The target is a bacterial KANL3/Tex30 alpha/beta hydrolase-like domain-containing protein, possibly just one domain of it.

Target sequence: MRSAIAFARELGSDLPMLAGGKSMGGRMTSAAAAKGSVAGASEAADPAFDGVRGLVFLGFPLHASGKPSAERGEHLTAVRLPMLFLQGSRDRLGDLELLRPLCRRLGGRSTLHVVEGADHSFHMPKTAGRTDGEVLDELAITVNEWADRLPERAGP

The site is a beta strand and the largely nonpolar surface around it. The binder, a 69-residue miniprotein, starts with its third strand paired to that strand and its first helix and second strand against the neighbouring surface.

Starting binder sequence: MSKLTKSDLDTLKIFVKDVDPSDVVLAVSYDKEEDINFLNMIFEVNGLPIVIAEETDLTPEEVVREYFN

Structure prediction before any mutation:
């Protein structure tokens, strides 16, 4: 992720307002953000995340299916940016019994939005009475409302 | 790959209501520790850039070729 943000600058893009990703893309983005915040003597990560105002996770992969663990979220305590977790309640890679306590520990910088009935790809069972488009609309509204609440400036 | 996948377009719609695929910059980044390439979608919402990453098997050359088609 750090190299991707730097690469966006090389393409002439302005500093990103938001960064993140789907599944592993989101987790790796958060790992890069955590590394830059911790003991930055060995990293130049602060310039890489300059102007980033928050991170968005589309299905955070906390563990392998059937192997619940919070271990892959331990670095999140070192992330200083606001974080939005968009998570399906049927996501097998992110058990809510583990993700909810993790988000509570992160405190006010974390926001957890659960899409009831959605899986890891945010698909709904056909019997759920909701279309994939309706789920995308819910996600879009949630992101927009969360982004509106972000501080105007996230860096030092 | 002459355009973004449906999954990629659905992801963009979460952030921007009426995305023009030609306004999205695609870049591949490599994570050396995980030995994984990430496709980065770089776009703007109201003039502010957003970078969204997902795992990919595309090479940088394949991304450039697709973007310029």
């Amino acid at each position: 992720m750090r190299s991707a943000i730097a690469f966006a600058r090389e393409l002439g893009s302005d500093l990103p307002m938001l960064a993140g990703g789907k599944s592993m893309g989101g987790r790796m983005t958060s790992a890069a953000a955590a590394k830059g915040s911790v003991a930055g003597a060995s990293e130049a990560a602060d310039p890489a995340f300059d102007g980033v105002r928050g991170l968005v996770f589309l299905g955070f992969p906390l563990h392998a299916s059937g192997k619940p663990s919070a271990e892959r979220g331990e670095h999140l305590t070192a992330v200083r940016l606001p974080m939005l977790f968009l998570q399906g309640s049927r996501d097998r890679l992110g058990d809510l019994e583990l993700l909810r306590p993790l988000c509570r520990r992160l405190g006010g910088r974390s926001t957890l939005h659960v899409v009831e009935g959605a899986d890891h790809s945010f698909h709904m069972p056909k019997t759920a009475g909701r279309t994939d488009g309706e789920v995308l609309d819910e996600l879009a509204i949630t992101v927009n409302e969360w982004a509106d609440r972000l501080p105007e400036r996230a860096g030092p | 790959m002459s355009k973004l996948t449906k999954s990629d377009l659905d992801t963009l719609k979460i952030f921007v209501k009426d995305v023009d695929p030609s306004d999205v910059v695609l870049a591949v980044s490599y994570d050396k520790e995980e030995d994984i390439n990430f496709l980065n979608m770089i776009f703007e919402v109201n003039g502010l850039p957003i970078v969204i990453a997902e795992e990919t098997d595309l090479t940088p050359e394949e991304v450039v070729r697709e973007y310029f088609n």

All structures and binding effects described here are predicted by computer, and none has been measured. Mutations always refer to the binder.

Problem. What does D10S+A27L, in the first helix and first strand, do to the starting design?

Solution. The pair is predicted to weaken binding and is dropped. Binder Asp10 originally rests on target Leu136, while Ala27 has no steady partner. The mutant cannot be placed reliably on the target, so neither mutation can be singled out.

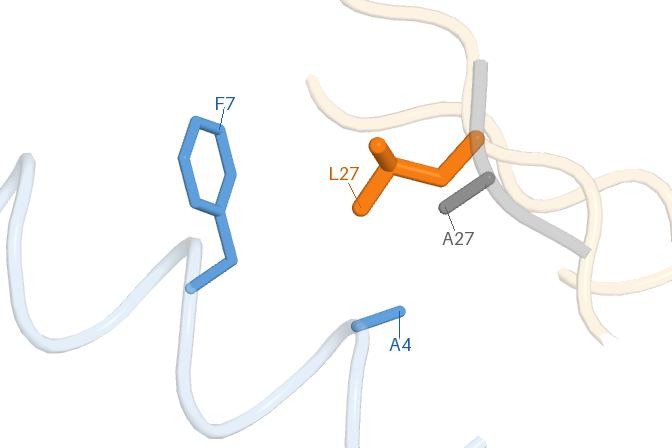
A27L is shown near target Ala4 and Phe7, with the old side chain gray, the new one orange and target residues blue. In every panel, a dashed line is a polar contact in that particular model; the text goes by what most predictions agree on, which may be fewer bonds.

Problem. What happens when D31E lengthens an acidic side chain in the first strand?

Solution. Predicted binding is about the same, so the starting design stays. Binder Asp31 only grazes target Met28, whereas Glu31 hydrogen-bonds to the backbone of target Met1. Other contacts come and go, including lost packing between binder Ile36 and target Met24, which may offset the new bond.

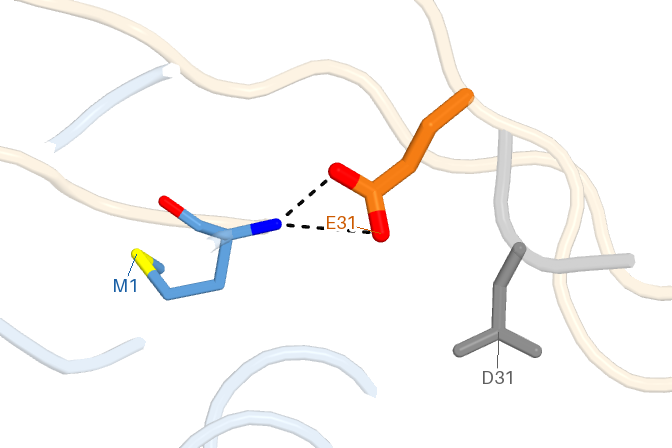
D31E appears beside target Met1, with the old binder laid onto the new pose.

Problem. How does F15D, in the first helix, affect binding?

Solution. It is predicted to weaken binding greatly and is discarded. Binder Phe15 lies against target Val56 and Val143, and no dependable arrangement emerges with Asp15. A charged carboxylate probably suits this nonpolar patch poorly, since it must shed water without gaining a polar partner.

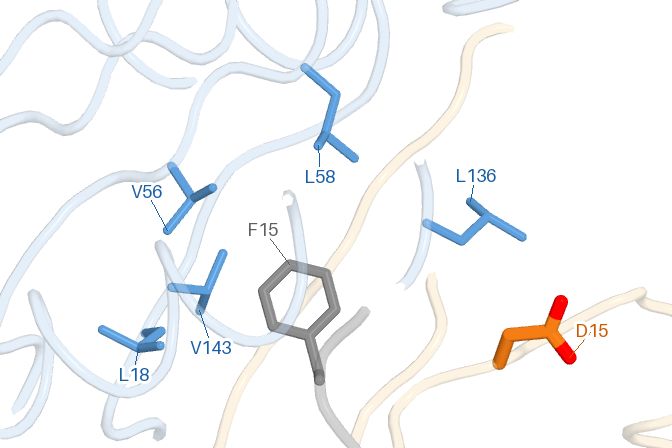
F15D is laid onto the earlier pose among target Leu18, Val56, Leu58 and Val143.

Problem. What does D31M do by putting a nonpolar side chain in the first strand?

Solution. Binding is predicted to weaken, and the mutation is not kept. Binder Asp31 has little contact to lose, and the mutant's placement is uncertain, so the contacts offer no explanation.

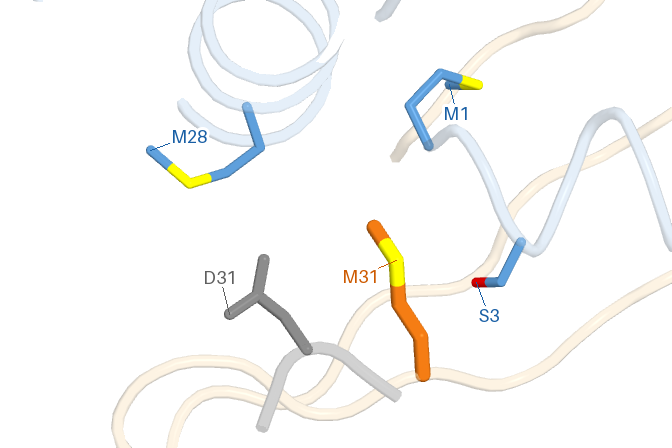
D31M is laid onto the earlier pose near target Met1, Ser3 and Met28.

Problem. How does F15G+L48F+P49A, in the first helix and third strand, fare?

Solution. Predicted binding hardly changes, and the starting design remains. Binder Gly15 gives up the ring's contacts with target Val56 and Val143. Meanwhile, binder residue 48 trades target Met17 for Pro16, Leu18, Ala147 and Leu150, and binder Ala49 gains backbone hydrogen bonds to target Pro16 and Leu18. Gains along the strand may balance a loss at the helix.

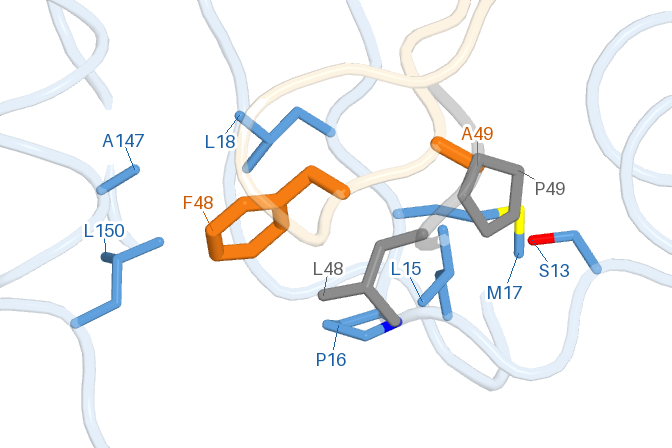
L48F+P49A is shown with target Leu15, Pro16, Met17, Leu18, Ala147 and Leu150.

Problem. What follows from E33W+E34K+L48W, in the first strand, a loop and the third strand?

Solution. Binding is predicted to stay level, so none is adopted. Binder Trp33 finds no steady partner, Lys34 makes firmer contact with target Met28, and residue 48 moves from target Met17 to Pro16 and Leu18. The added bulk seems mostly to rearrange contacts.

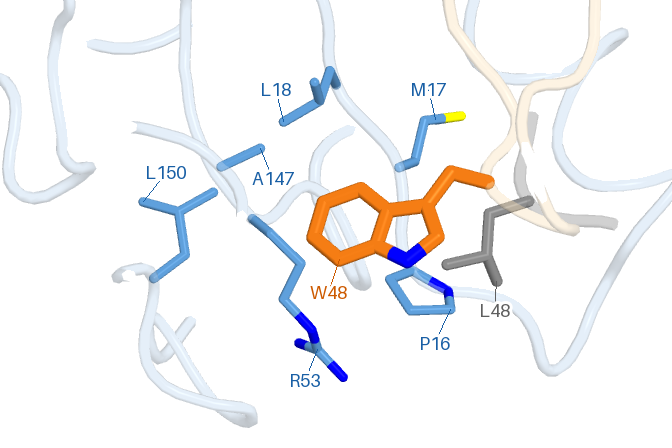
L48W is shown with target Pro16, Met17, Leu18, Ala147 and Leu150.

Problem. What is the effect of I14L+A27G, in the first helix and first strand?

Solution. The pair is predicted to weaken binding severely and is set aside. Binder Ile14 nestles among target Leu58, Leu136, Leu139 and Val143, while Ala27 makes no lasting contact. The mutant has no trustworthy placement. Leucine may fit less well, or flexible glycine may destabilize the strand.

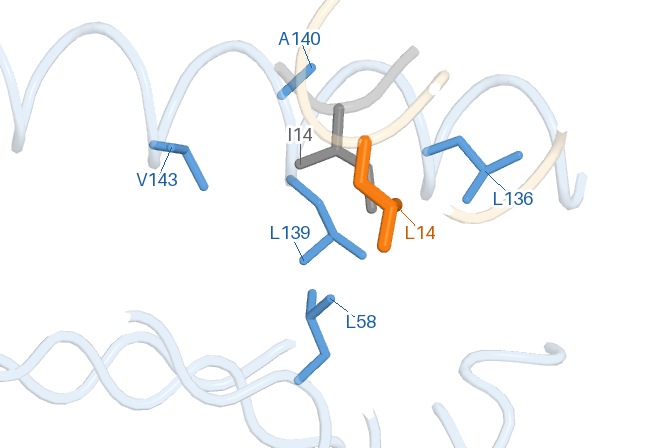
I14L is shown among target Leu58, Leu136, Leu139, Ala140 and Val143.

Problem. How does binding respond to K17P+P49L, in a loop and the third strand?

Solution. The pair is predicted to strengthen binding greatly, giving the best design so far. Binder Pro49 only skims the target, but Leu49 packs against target Ala8, Leu15 and Met17 and forms backbone hydrogen bonds with Pro16 and Leu18. Proline lacks an amide hydrogen, so replacing it plausibly extends the strand pairing. Binder residue 17 has no steady contact before or after, though it could contribute indirectly.

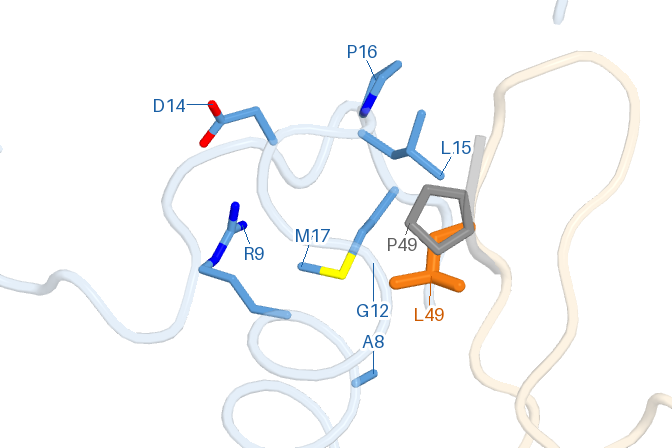
P49L is shown with target Ala8, Leu15, Pro16 and Met17.

Problem. With K17P+P49L carried forward, what does S7L+F15P+S29K do in the first helix and first strand?

Solution. It is predicted to weaken binding sharply and is discarded. Binder residue 7 loses its hydrogen bond to target Lys22, and residue 15 leaves target Val56 and Val143 for Leu58 and Leu139. Binder Lys29 gains a hydrogen bond to target Ser3, but the binder shifts and its Ile14 loses packing. Proline may distort the helix as well as remove the ring.

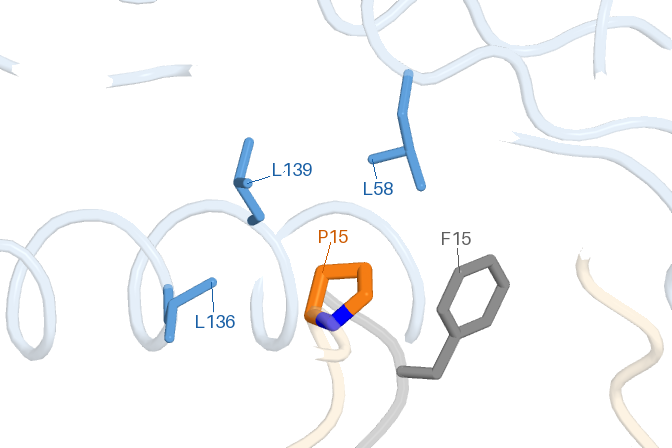
F15P appears near target Leu58, Leu136 and Leu139, with the old binder laid onto the new pose.

Problem. What comes of I14V+E44Q+A53S, in the first helix and the second and third strands?

Solution. Predicted binding is essentially unchanged, and none is kept. Binder residue 14 keeps target Leu139 but exchanges Leu136 and Val143 for Leu58. Binder Gln44 still meets target Leu15, and Ser53 retains the backbone bonds to target Gly20 and Lys22, consistent with conservative replacements.

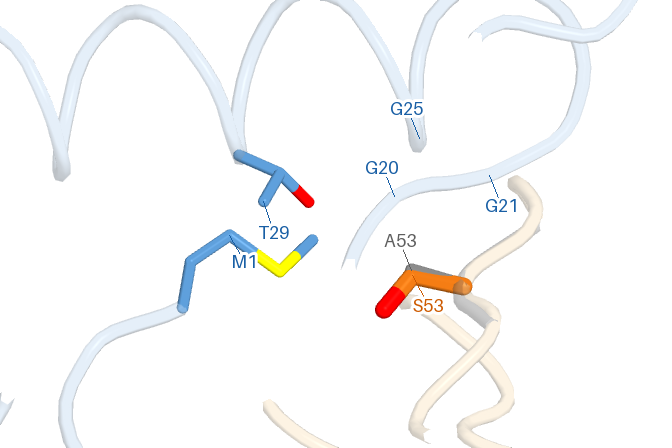
A53S is shown with target Met1, Gly20, Gly21, Gly25 and Thr29.

Problem. How does I14L+L48F, in the first helix and third strand, compare with the best design so far?

Solution. Binding is predicted to weaken, so both are dropped. Binder Phe48 adds contacts with target Ala147 and Leu150, while Leu14 gains target Leu58 but loses Val143, and binder Asp10 slips off target Leu136. Both designs containing I14L fare worse, suggesting a preference for the beta-branched shape of isoleucine or valine, though I14L is never tested alone.

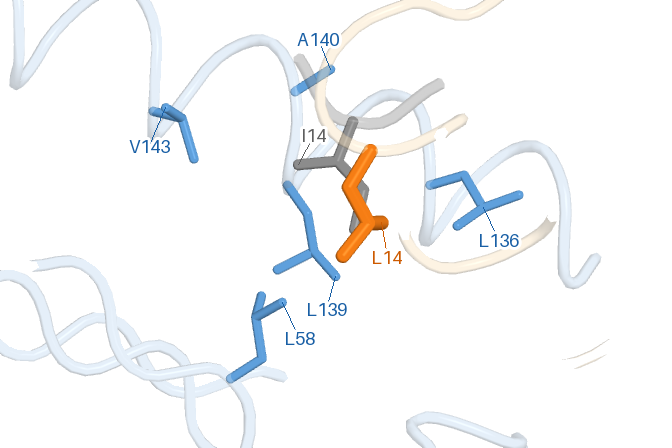
I14L appears with target Leu58, Leu136, Leu139, Ala140 and Val143.

Problem. What does E44I+V51A do in the second and third strands?

Solution. The pair is predicted to weaken binding greatly and is not retained. Beforehand, binder Glu44 touches target Leu15 and Val51 forms backbone bonds with target Leu18 and Gly20. Afterwards, the complex cannot be modelled with confidence. Alanine favors strands less than valine and may loosen the pairing, but E44I could also be responsible.

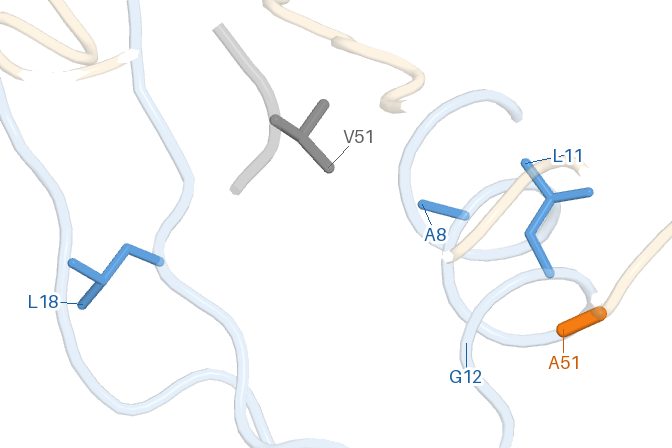
V51A is laid onto the earlier pose near target Ala8, Leu11, Gly12 and Leu18.

Problem. What happens with F38Y+E44Q, both in the second strand?

Solution. Predicted binding holds steady, and the best design so far stands. Binder Tyr38 loses target Met1 but covers Met24, Gly25 and Met28 as phenylalanine does, and Gln44 keeps target Leu15. Either aromatic ring appears to serve.

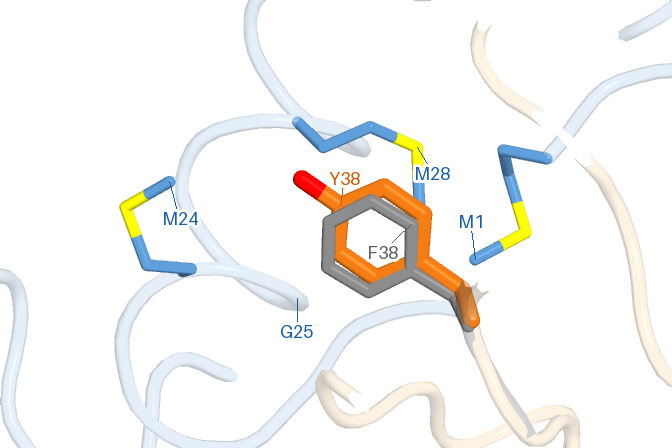
F38Y is shown with target Met1, Met24, Gly25 and Met28.

Problem. What does the first-strand mutation D31E do in a design carrying K17P+P49L?

Solution. Here it is predicted to strengthen binding, and it is carried forward. Binder Glu31 again hydrogen-bonds to the backbone of target Met1, and now also packs against Met28, which Asp31 only brushes. Binder Thr11 replaces Ser7 as hydrogen-bond partner of target Lys22. Glutamate's extra reach may pay off only with the longer strand pairing in place, so a neutral mutation can deserve a second look.

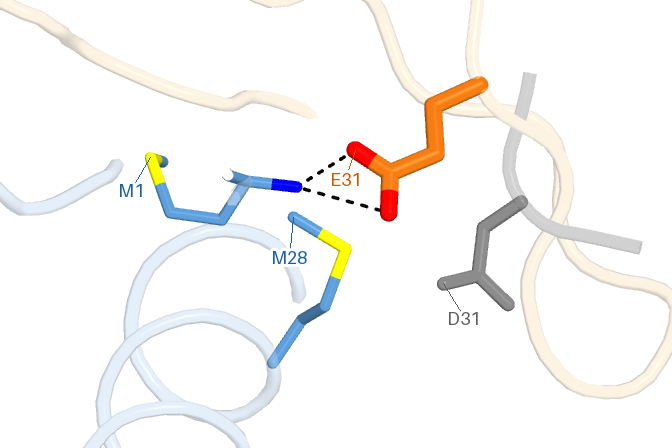
D31E appears beside target Met1 and Met28, with the old binder laid onto the new pose.

Problem. How does adding V25N+T59S+Y67R, in the first strand, a loop and the second helix, affect binding?

Solution. The trio is predicted to strengthen binding and joins the best design so far. None of these positions touches the target steadily before or after, and binder Glu44 loses its contact with target Leu15. The contacts do not account for the gain.

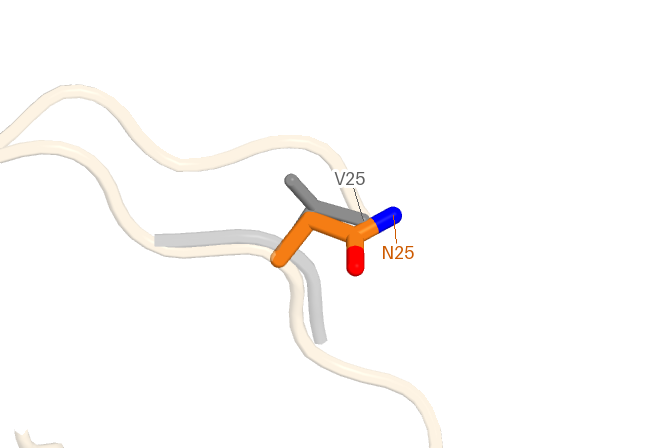
V25N is shown with no target residue close enough to draw.

Problem. What is the result of F38V+A53L, in the second and third strands?

Solution. Binding is predicted to weaken sharply, and both are discarded. Binder Val38 keeps target Met28 but loses Met24 and Gly25. Binder Leu53 preserves its backbone bonds and adds target Met1 and Met28. Losing the ring seems the likelier cause, although the two mutations are not separated.

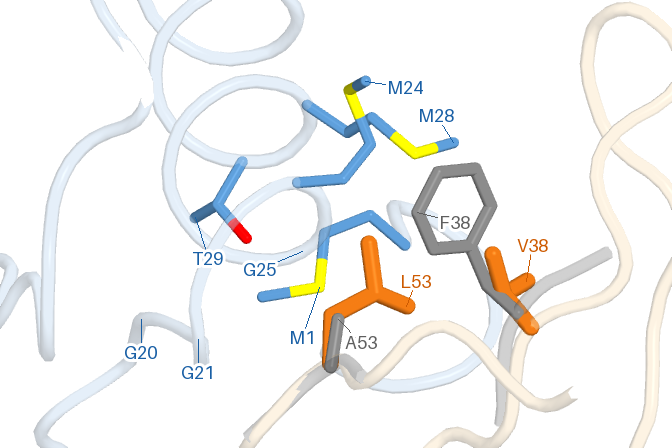
F38V+A53L is shown with target Met1, Gly20, Met24, Gly25 and Met28.

Problem. How does D10W+L49M+A53Y, in the first helix and third strand, fare?

Solution. Predicted binding is about the same, so these are not adopted. Where binder Asp10 grazes target Leu136, Trp10 packs against it and against Lys22, Leu58, Phe122 and Leu139. Binder Met49 reproduces leucine's contacts, and Tyr53 adds target Met1 and Met28. However, binder Thr11, Ile14 and Val51 each lose some packing, perhaps cancelling the gains.

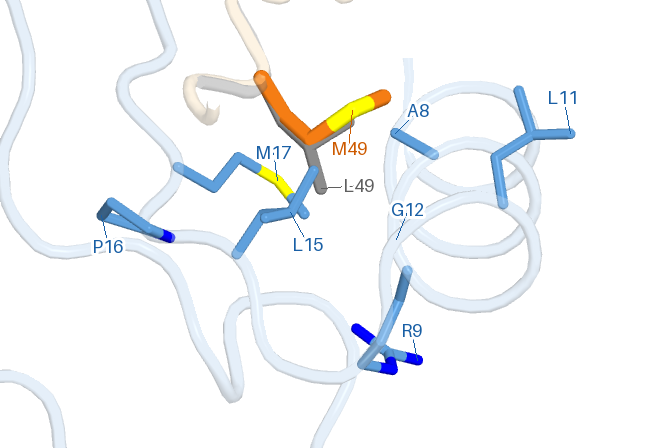
L49M is shown with target Ala8, Leu15, Pro16 and Met17.

The best design overall carries K17P+V25N+D31E+P49L+T59S+Y67R. Its interface is modelled with confidence, and it is predicted to bind far more strongly than the starting design.

Final binder sequence: MSKLTKSDLDTLKIFVPDVDPSDVNLAVSYEKEEDINFLNMIFEVNGLLIVIAEETDLSPEEVVRERFN

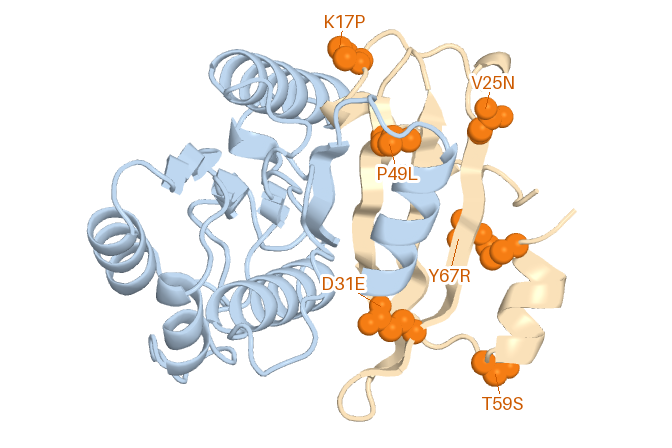
The final complex shows the target in pale blue, the binder in pale orange and side chains that differ from the start as orange spheres.

The predictions favor a binder that pairs with the target's strand from Pro16 to Lys22, through the backbone of binder positions 49, 51 and 53. Position 49 appears to want an amide hydrogen and a nonpolar side chain such as leucine or methionine. Valine is best retained at 51, while 53 seems tolerant of different sizes. Binder Glu54 and Thr11 engage target Lys22 with a salt bridge and a hydrogen bond, respectively.

Around that strand, the predictions favor well-fitted nonpolar packing: a beta-branched residue at binder position 14 near target Leu58 and Leu139, phenylalanine at 15 against target Val56 and Val143, and an aromatic ring at 38 over target Met24, Gly25 and Met28. Glutamate at binder position 31 helps once K17P+P49L is present. Aspartate at 15 and methionine at 31 are best avoided. Combined mutations also argue, less directly, against proline at 15 or 49, leucine at 14, valine at 38 and alanine at 51. Extra bulk and extra contacts do not by themselves ensure stronger predicted binding.